# Fitting a nanobody to an SRPBCC family protein

A loop methionine offers its flexible, greasy side chain at this site on an SRPBCC family protein from Streptomycetaceae. Valines on the strands and a partly hydrophobic helical stretch supply much of the remaining surface. All structures and outcomes here are computed, with no affinity measured.

Target: MTSSRHTLTRSVVLPAAPADVWSAIGDFHGLGDWHPYVPPSTTDAEDDGIRVFTVEGKVVAREKLLAPVLGVEDHAAYTYTVLDPMLPIADYVATLAVRPHAEGSEVVWSARYESTEEAAAQVEAVFGDGTYGTGLAALQAKFG

Starting nanobody: EVQLVESGGGLVQAGGSLRLSCVASGIGANTDVMAWYRQPPGNERDWVATILFRIPAYADSVKGRFTVSRDNAKNTLYLQMNSLEPEDTATYYCWDYGSKIWGQGTLVTVSS

In silico complex, binder last:
Amino acid sequence: MTSSRHTLTRSVVLPAAPADVWSAIGDFHGLGDWHPYVPPSTTDAEDDGIRVFTVEGKVVAREKLLAPVLGVEDHAAYTYTVLDPMLPIADYVATLAVRPHAEGSEVVWSARYESTEEAAAQVEAVFGDGTYGTGLAALQAKFG
Amino acid sequence: EVQLVESGGGLVQAGGSLRLSCVASGIGANTDVMAWYRQPPGNERDWVATILFRIPAYADSVKGRFTVSRDNAKNTLYLQMNSLEPEDTATYYCWDYGSKIWGQGTLVTVSS
């Protein structure tokens, strides 16, 4: 099985200013506040840059905020990695970003990772269409 | 310890339907993050479908024909398989991402 580098990207255009959109989505620890399916997270007891997702007392995901993202005018983003990933992937680094668009704002949720081609298909379906796609659709409903 | 038991497999003609069940039991059995895989005869195990926090996802080969769902009260994962094709012949396994446990499998044979 040959592992190679892959990218994942989903995006939506919203009729709202970048600052208003970022106010809703820019809190790393607040993903569950706006995403319709992701449960509320807690902060790791030893590392306040880690968000922890639990279901019925079980940890199902841990994600670590990477170095601070610099905002330039109406561009804002945060970047994070996935600890102990559920899919057979490595070095998964994701970015949630807002940037200006002629119609308002564009939200881009993207990732870079290493995997086999088979695992990449799972990432596109599970994280891409699933997590990223449903979250961005909810933003479109909220701001649209 | 977690145990997964699949059922519902059998022989069906092409175009037919089957519903598979995967019952999760034991201490710590209960996961919102589970998958279906299948192993065709003489081949490696292939991903079929995943459910993540009630969000379903599917391999391209089954999209539109298969539906994954979960019954929380019964700790059961389902796979509804419609419009079955001979290429769907395989042993179907459920997988629990949290405990990293496989079920024992249920055989589905689709005749032409």

Numbering runs sequentially along each chain, without an antibody scheme. Initially the nanobody's CDR1 lies against the strands, CDR2 reaches from there to the helix, and all three CDRs touch target Met86. Each round mutates the incumbent, the best nanobody so far.

## Round 1

The mutations p.Phe53Leu/p.Ile55Lys/p.Tyr97Phe alter three contacts. Binder Phe53 lies against target Pro39, Val55 and Val60, Ile55 against target Tyr37 and Gly130, and Tyr97 against target Met86 and Leu87. Together they render the binder far less potent in predicted binding. No reliable pose emerges, though burying a charged lysine in place of isoleucine could be costly.

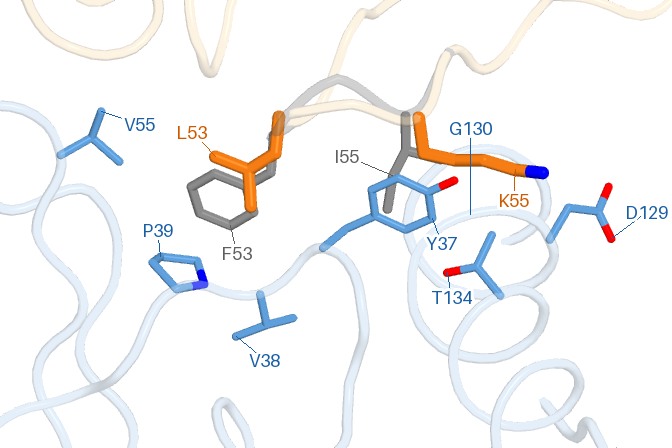
The p.Phe53Leu/p.Ile55Lys mutations overlaid on the earlier pose near target Tyr37, Pro39 and Gly130, with old side chains gray, new ones orange and target residues blue. Dashes in these pictures mark polar contacts in a single prediction; the text goes by what most predictions agree on, which may be fewer bonds.

## Round 2

In p.Leu52Ile/p.Ala57Arg/p.Tyr97Arg, the outgoing leucine and tyrosine both touch target Met86, while the alanine meets target Ala125 and Val126. The predicted result is a large loss relative to the incumbent. The variant cannot be placed with confidence; presumably arginines suit these nonpolar patches poorly.

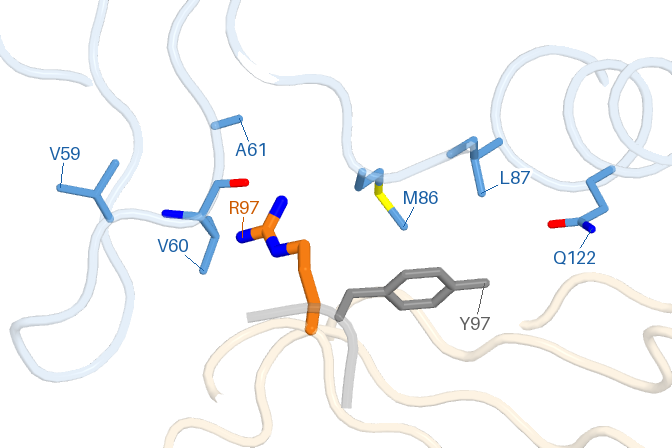
The p.Tyr97Arg mutation overlaid on the earlier pose near target Met86, Leu87 and Gln122.

## Round 3

Within CDR2, p.Thr50Val/p.Leu52Val/p.Ile55Gln replaces residues resting on target Val126, Met86 and the Tyr37–Gly130 pair, respectively. By the model's reckoning, this is a much weaker binder. Its pose is uncertain, but a shorter residue 52 and a polar residue 55 may give up hydrophobic packing.

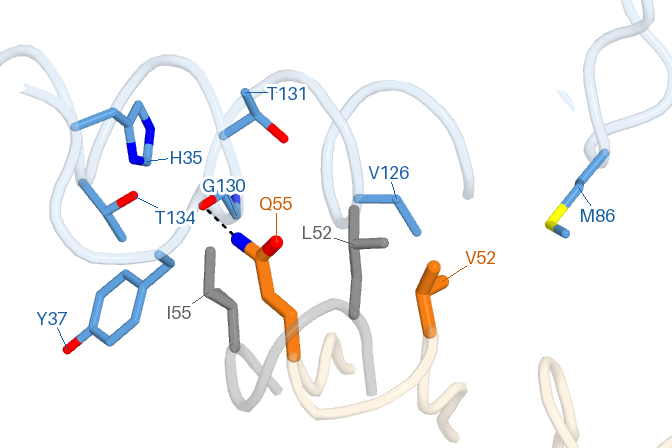
The p.Leu52Val/p.Ile55Gln mutations near target Tyr37, Met86 and Gly130.

## Round 4

With p.Asn30Ser/p.Phe53Gly/p.Pro56Thr, the binder exchanges an asparagine grazing target Glu56, the ring against target Pro39, Val55 and Val60, and a proline with no steady partner. The predicted change in binding is essentially nil, and the incumbent stays.

Binder Ser30 brushes target Lys58, Gly53 only skims target Val55, and Thr56 remains free. Binder Arg54 gains a hydrogen bond to the backbone of target Pro36, while framework Trp47 loses target Val126. The ring seems dispensable, or its loss is compensated.

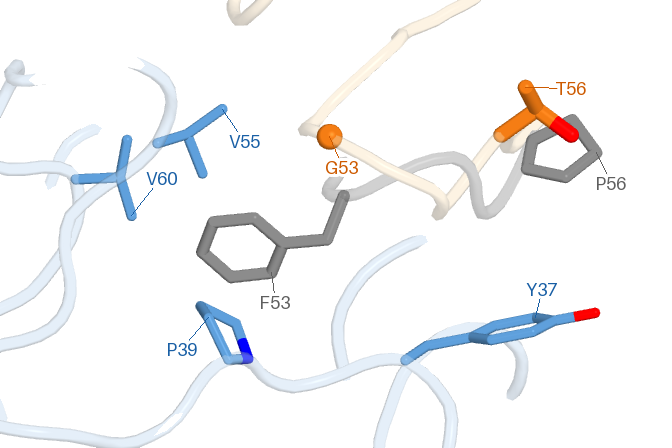
The p.Phe53Gly/p.Pro56Thr mutations with target Pro39, Val55 and Val60.

## Round 5

Next comes p.Gly28Ile/p.Ala29Leu/p.Tyr97Pro. Binder Gly28 hydrogen-bonds through its backbone to target Lys58, Ala29 has no lasting contact, and Tyr97 covers the target's methionine loop. The mutations are predicted to make binding much less potent. With no dependable pose, I can only suspect the lost aromatic ring or strained loop backbones.

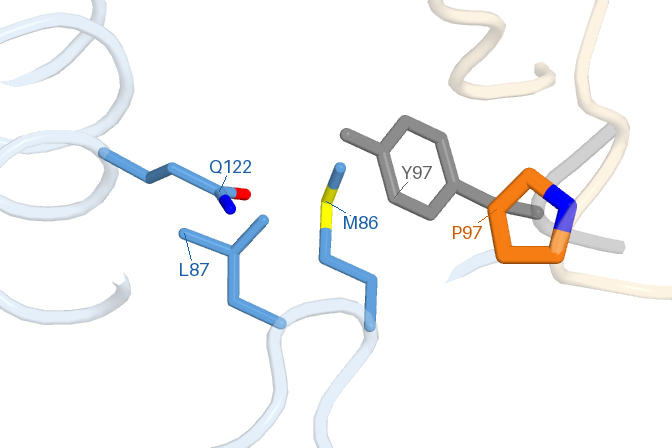
The p.Tyr97Pro mutation overlaid on the earlier pose near target Met86, Leu87 and Gln122.

## Round 6

The set p.Phe53Ile/p.Ile55Val/p.Tyr97Met puts hydrophobic replacements where the binder meets target Pro39, Tyr37 and Met86, respectively, and their neighbours. Computed binding shows a large loss against the incumbent. No convincing arrangement is found, which suggests that hydrophobicity alone is insufficient and shape matters too.

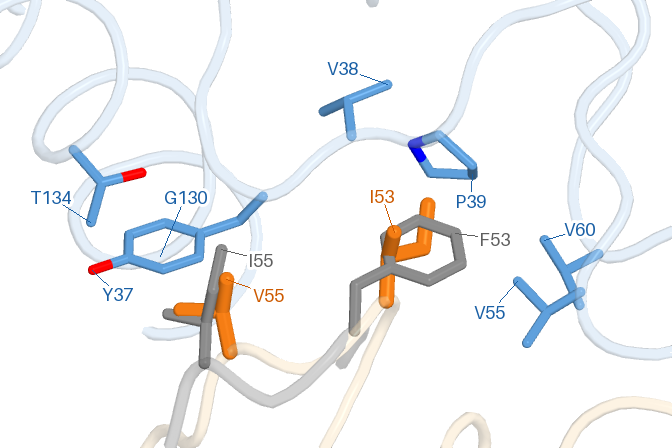
The p.Phe53Ile/p.Ile55Val mutations near target Tyr37, Pro39 and Val55.

## Round 7

In p.Leu52Trp/p.Phe53Ala/p.Tyr97Val, two residues on target Met86 change along with the ring on the target's strand valines. The model rates this a far weaker binder and leaves its placement unresolved. Tryptophan might crowd the methionine, while valine might fall short of it.

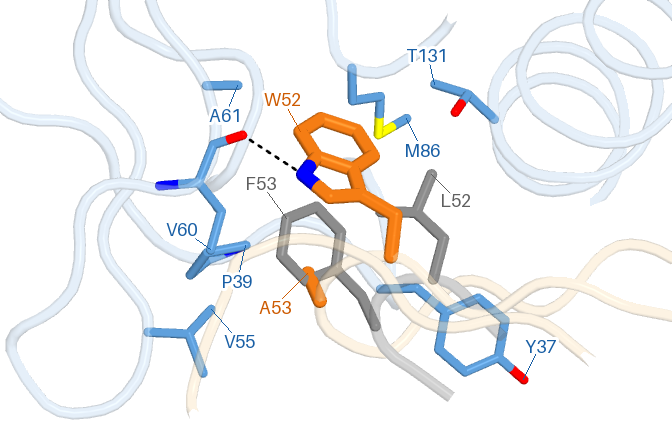
The p.Leu52Trp/p.Phe53Ala mutations near target Val55, Val60 and Met86.

## Round 8

Still on the starting sequence, p.Asp32Tyr/p.Val33Tyr/p.Ala57Gly replaces an aspartate against target Val55, a valine against target Val60 and Met86, and the alanine on the helix. Predicted binding increases, and this becomes the incumbent.

Binder Tyr32 covers target Val55 and Val60 and hydrogen-bonds to target Glu56. Tyr33 keeps the valine's partners and adds a hydrogen bond to the target's Val60 backbone, while Gly57 hardly reaches the helix. Elsewhere, binder Tyr97 gains a hydrogen bond to target Gln122, Ile55 reaches target Thr131, Trp47 trades target Val126 for Ala121, and Leu52 leaves target Met86. Aromatic cover for the strand valines plausibly helps, although no mutation is isolated.

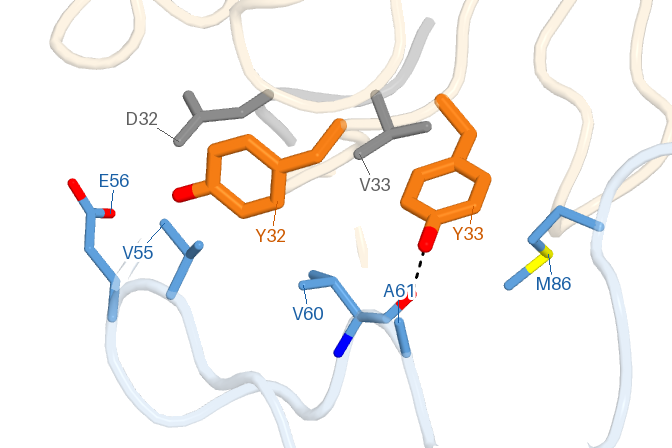
The p.Asp32Tyr/p.Val33Tyr mutations with target Val55, Glu56, Val60 and Met86.

## Round 9

The mutations p.Tyr32Ile/p.Ile55Thr/p.Gly57Trp replace the new ring on the strands, the isoleucine on target Gly130 and Thr131, and the glycine skimming target Ala125 and Val126. They leave the modelled binder far less potent. There is no trustworthy pose to inspect, but lost packing and a bulky tryptophan against the helix could both contribute.

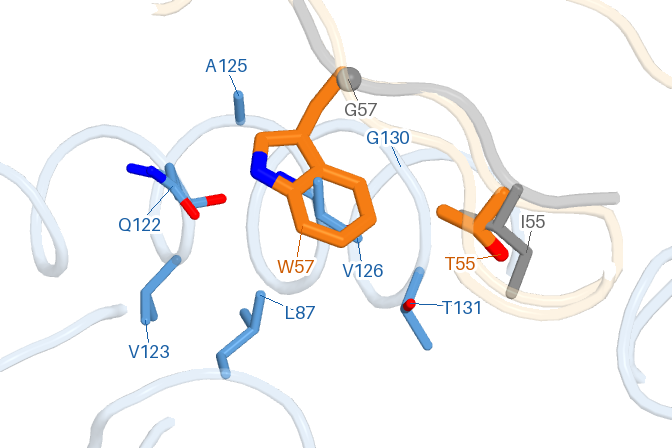
The p.Ile55Thr/p.Gly57Trp mutations overlaid on the earlier pose near target Ala125, Val126 and Gly130.

## Round 10

The pair p.Asn30Ser/p.Ile55Thr changes an asparagine now grazing target Lys58 and that same isoleucine. The predicted result is a loss relative to the incumbent.

Binder Ser30 still grazes the lysine, while Thr55 keeps target Gly130 but loses Thr131. Binder Tyr33 drops its hydrogen bond, and new contacts with target Tyr37, Glu56 and Lys58 apparently fail to compensate. Since Ser30 appeared in the neutral round 4, the smaller, more polar threonine is the likelier cause.

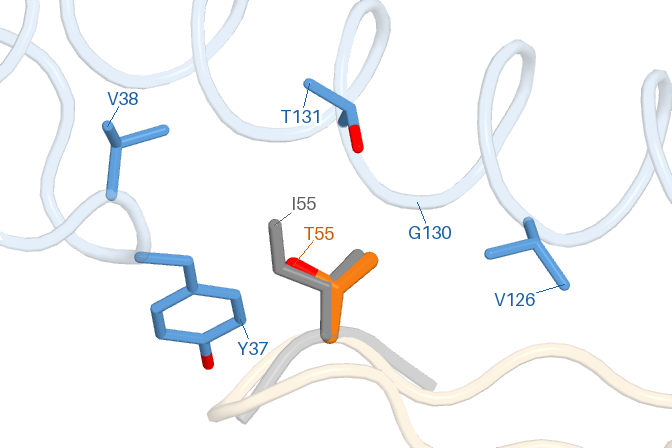
The p.Ile55Thr mutation near target Tyr37, Gly130 and Thr131.

## Round 11

In p.Arg54Lys/p.Pro56Thr/p.Gly98Leu, all the outgoing residues make glancing contacts: arginine with target Pro36 and Tyr37, proline with the helix, and glycine with target Met86. By the model's reckoning, the variant is a stronger binder, and all three mutations carry forward.

Binder Lys54 settles against target Tyr37, Leu98 in CDR3 meets target Lys58 and Val60, and Thr56 stays peripheral. Binder Tyr32 adds packing against target Glu56, although Tyr33 loses its hydrogen bond, and Trp47 and Leu52 lose target Ala121 and Val126, respectively. Leucine filling space beside the strand is an attractive explanation, but the lysine may contribute too.

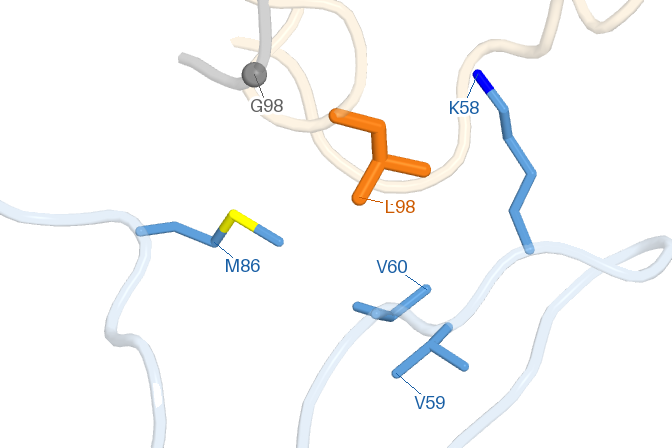
The p.Gly98Leu mutation with target Lys58, Val60 and Met86.

## Round 12

With p.Thr31Leu/p.Phe53Gly, the binder replaces a threonine lacking steady contacts and the ring on target Pro39, Val55 and Val60. The computed change in binding is an increase, giving a new incumbent.

Neither new residue holds onto the target. Binder Gly28 regains its backbone bond to target Lys58, Tyr32 shifts its packing from target Glu56 to Val60, and Trp47 recovers target Ala121. A salt bridge between binder Lys63 and target Asp129 disappears. Direct contacts do not explain the gain; perhaps the loops seat more easily.

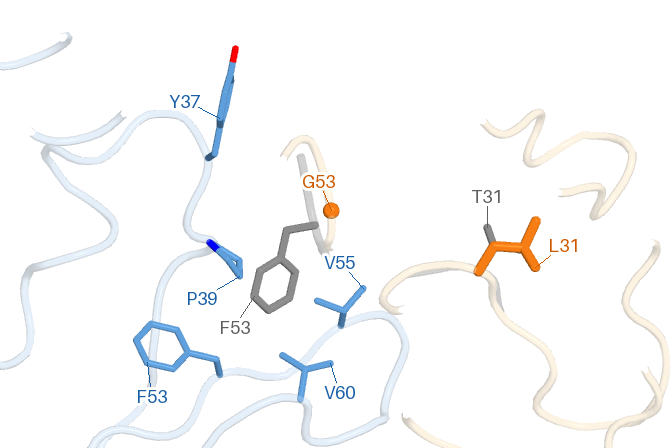
The p.Thr31Leu/p.Phe53Gly mutations with target Pro39, Val55 and Val60.

## Round 13

The set p.Thr50Met/p.Lys54Ala/p.Tyr58Phe changes a threonine against target Val126, the lysine against target Tyr37, and a tyrosine just brushing target Ala125. It renders predicted binding much less potent. No secure pose results; methionine may crowd the helix, or alanine may forfeit the lysine's packing.

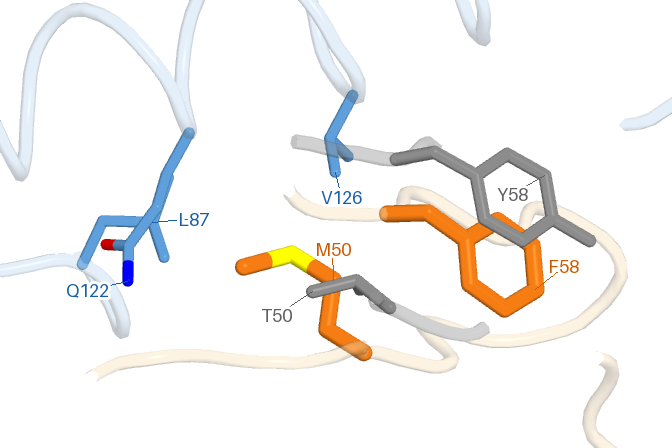
The p.Thr50Met/p.Tyr58Phe mutations near target Leu87, Gln122 and Val126.

## Round 14

In p.Tyr32Phe/p.Thr56Pro/p.Tyr97Pro, binder Tyr32 starts on the strand valines, Thr56 beside target Ala125, and Tyr97 on target Met86, Leu87 and Gln122. Modelled binding shows a large loss against the incumbent.

Binder Phe32 keeps the valines and adds target Met86, Pro56 remains marginal, and Pro97 makes no stable contact. The binder's Lys63 salt bridge returns, while Ile55 loses target Val126. Because earlier incumbents carried Pro56, losing Tyr97's packing and hydrogen bond seems the best explanation.

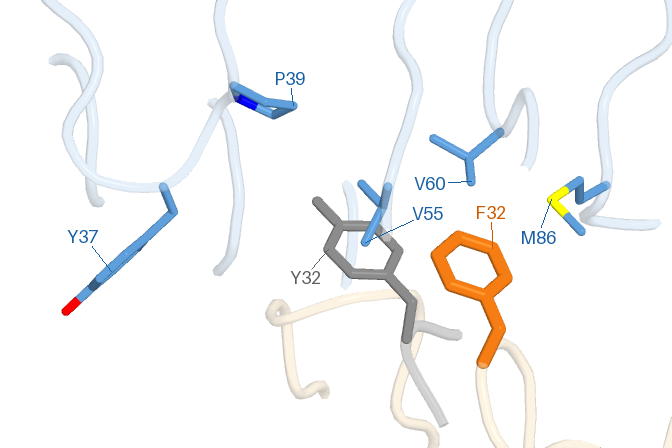
The p.Tyr32Phe mutation with target Val55, Val60 and Met86.

## Round 15

The mutations p.Gly28Thr/p.Tyr58Asn/p.Leu98Ile replace the glycine bonded to target Lys58, the tyrosine brushing target Ala125, and the leucine spanning target Lys58, Val60 and Met86. The model judges the variant about as good a binder as the incumbent, which stays. Binder Thr28 keeps the backbone bond and adds packing against the lysine, Asn58 remains marginal, and Ile98 loses target Met86. These small changes may cancel.

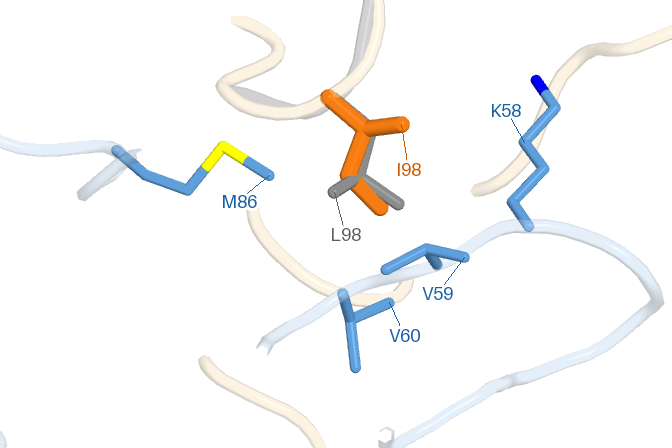
The p.Leu98Ile mutation with target Lys58, Val60 and Met86.

## What this target wants

The best design comes from round 12 and is predicted to bind far better than the start. It carries p.Thr31Leu/p.Asp32Tyr/p.Val33Tyr/p.Phe53Gly/p.Arg54Lys/p.Pro56Thr/p.Ala57Gly/p.Gly98Leu.

Final nanobody: EVQLVESGGGLVQAGGSLRLSCVASGIGANLYYMAWYRQPPGNERDWVATILGKITGYADSVKGRFTVSRDNAKNTLYLQMNSLEPEDTATYYCWDYLSKIWGQGTLVTVSS

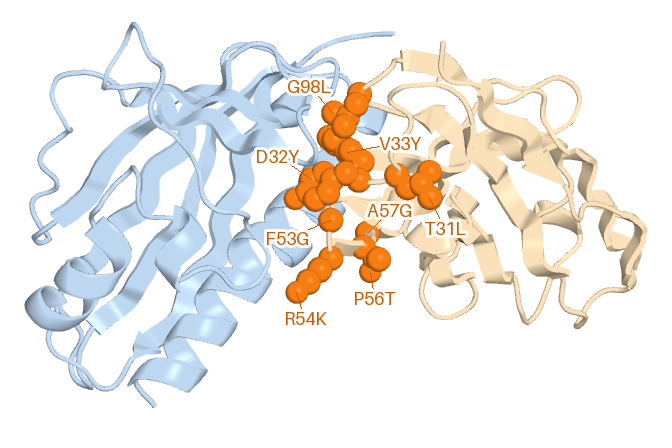
The final complex, with the target pale blue, the binder pale orange and side chains that differ from the start as orange spheres.

The predictions favor aromatic and aliphatic cover over target Met86, Val55 and Val60, supplied by binder Tyr32, Tyr33 and a leucine or isoleucine at 98. They also favor keeping binder Tyr97, which lies on target Met86 and Leu87 and, like the binder's framework Tyr37, hydrogen-bonds to target Gln122. Every variant replacing Tyr97 fares far worse, though always alongside other mutations.

Along the helix, the preferred binder retains Trp47, Thr50, Leu52 and especially the hydrophobic Ile55, with Lys54 against target Tyr37. Binder position 28 holds target Lys58 through its backbone, and position 53 needs no side chain. The predictions argue against shorter or polar residues at binder position 55 and, more tentatively, against bulk at 50, 52 or 57.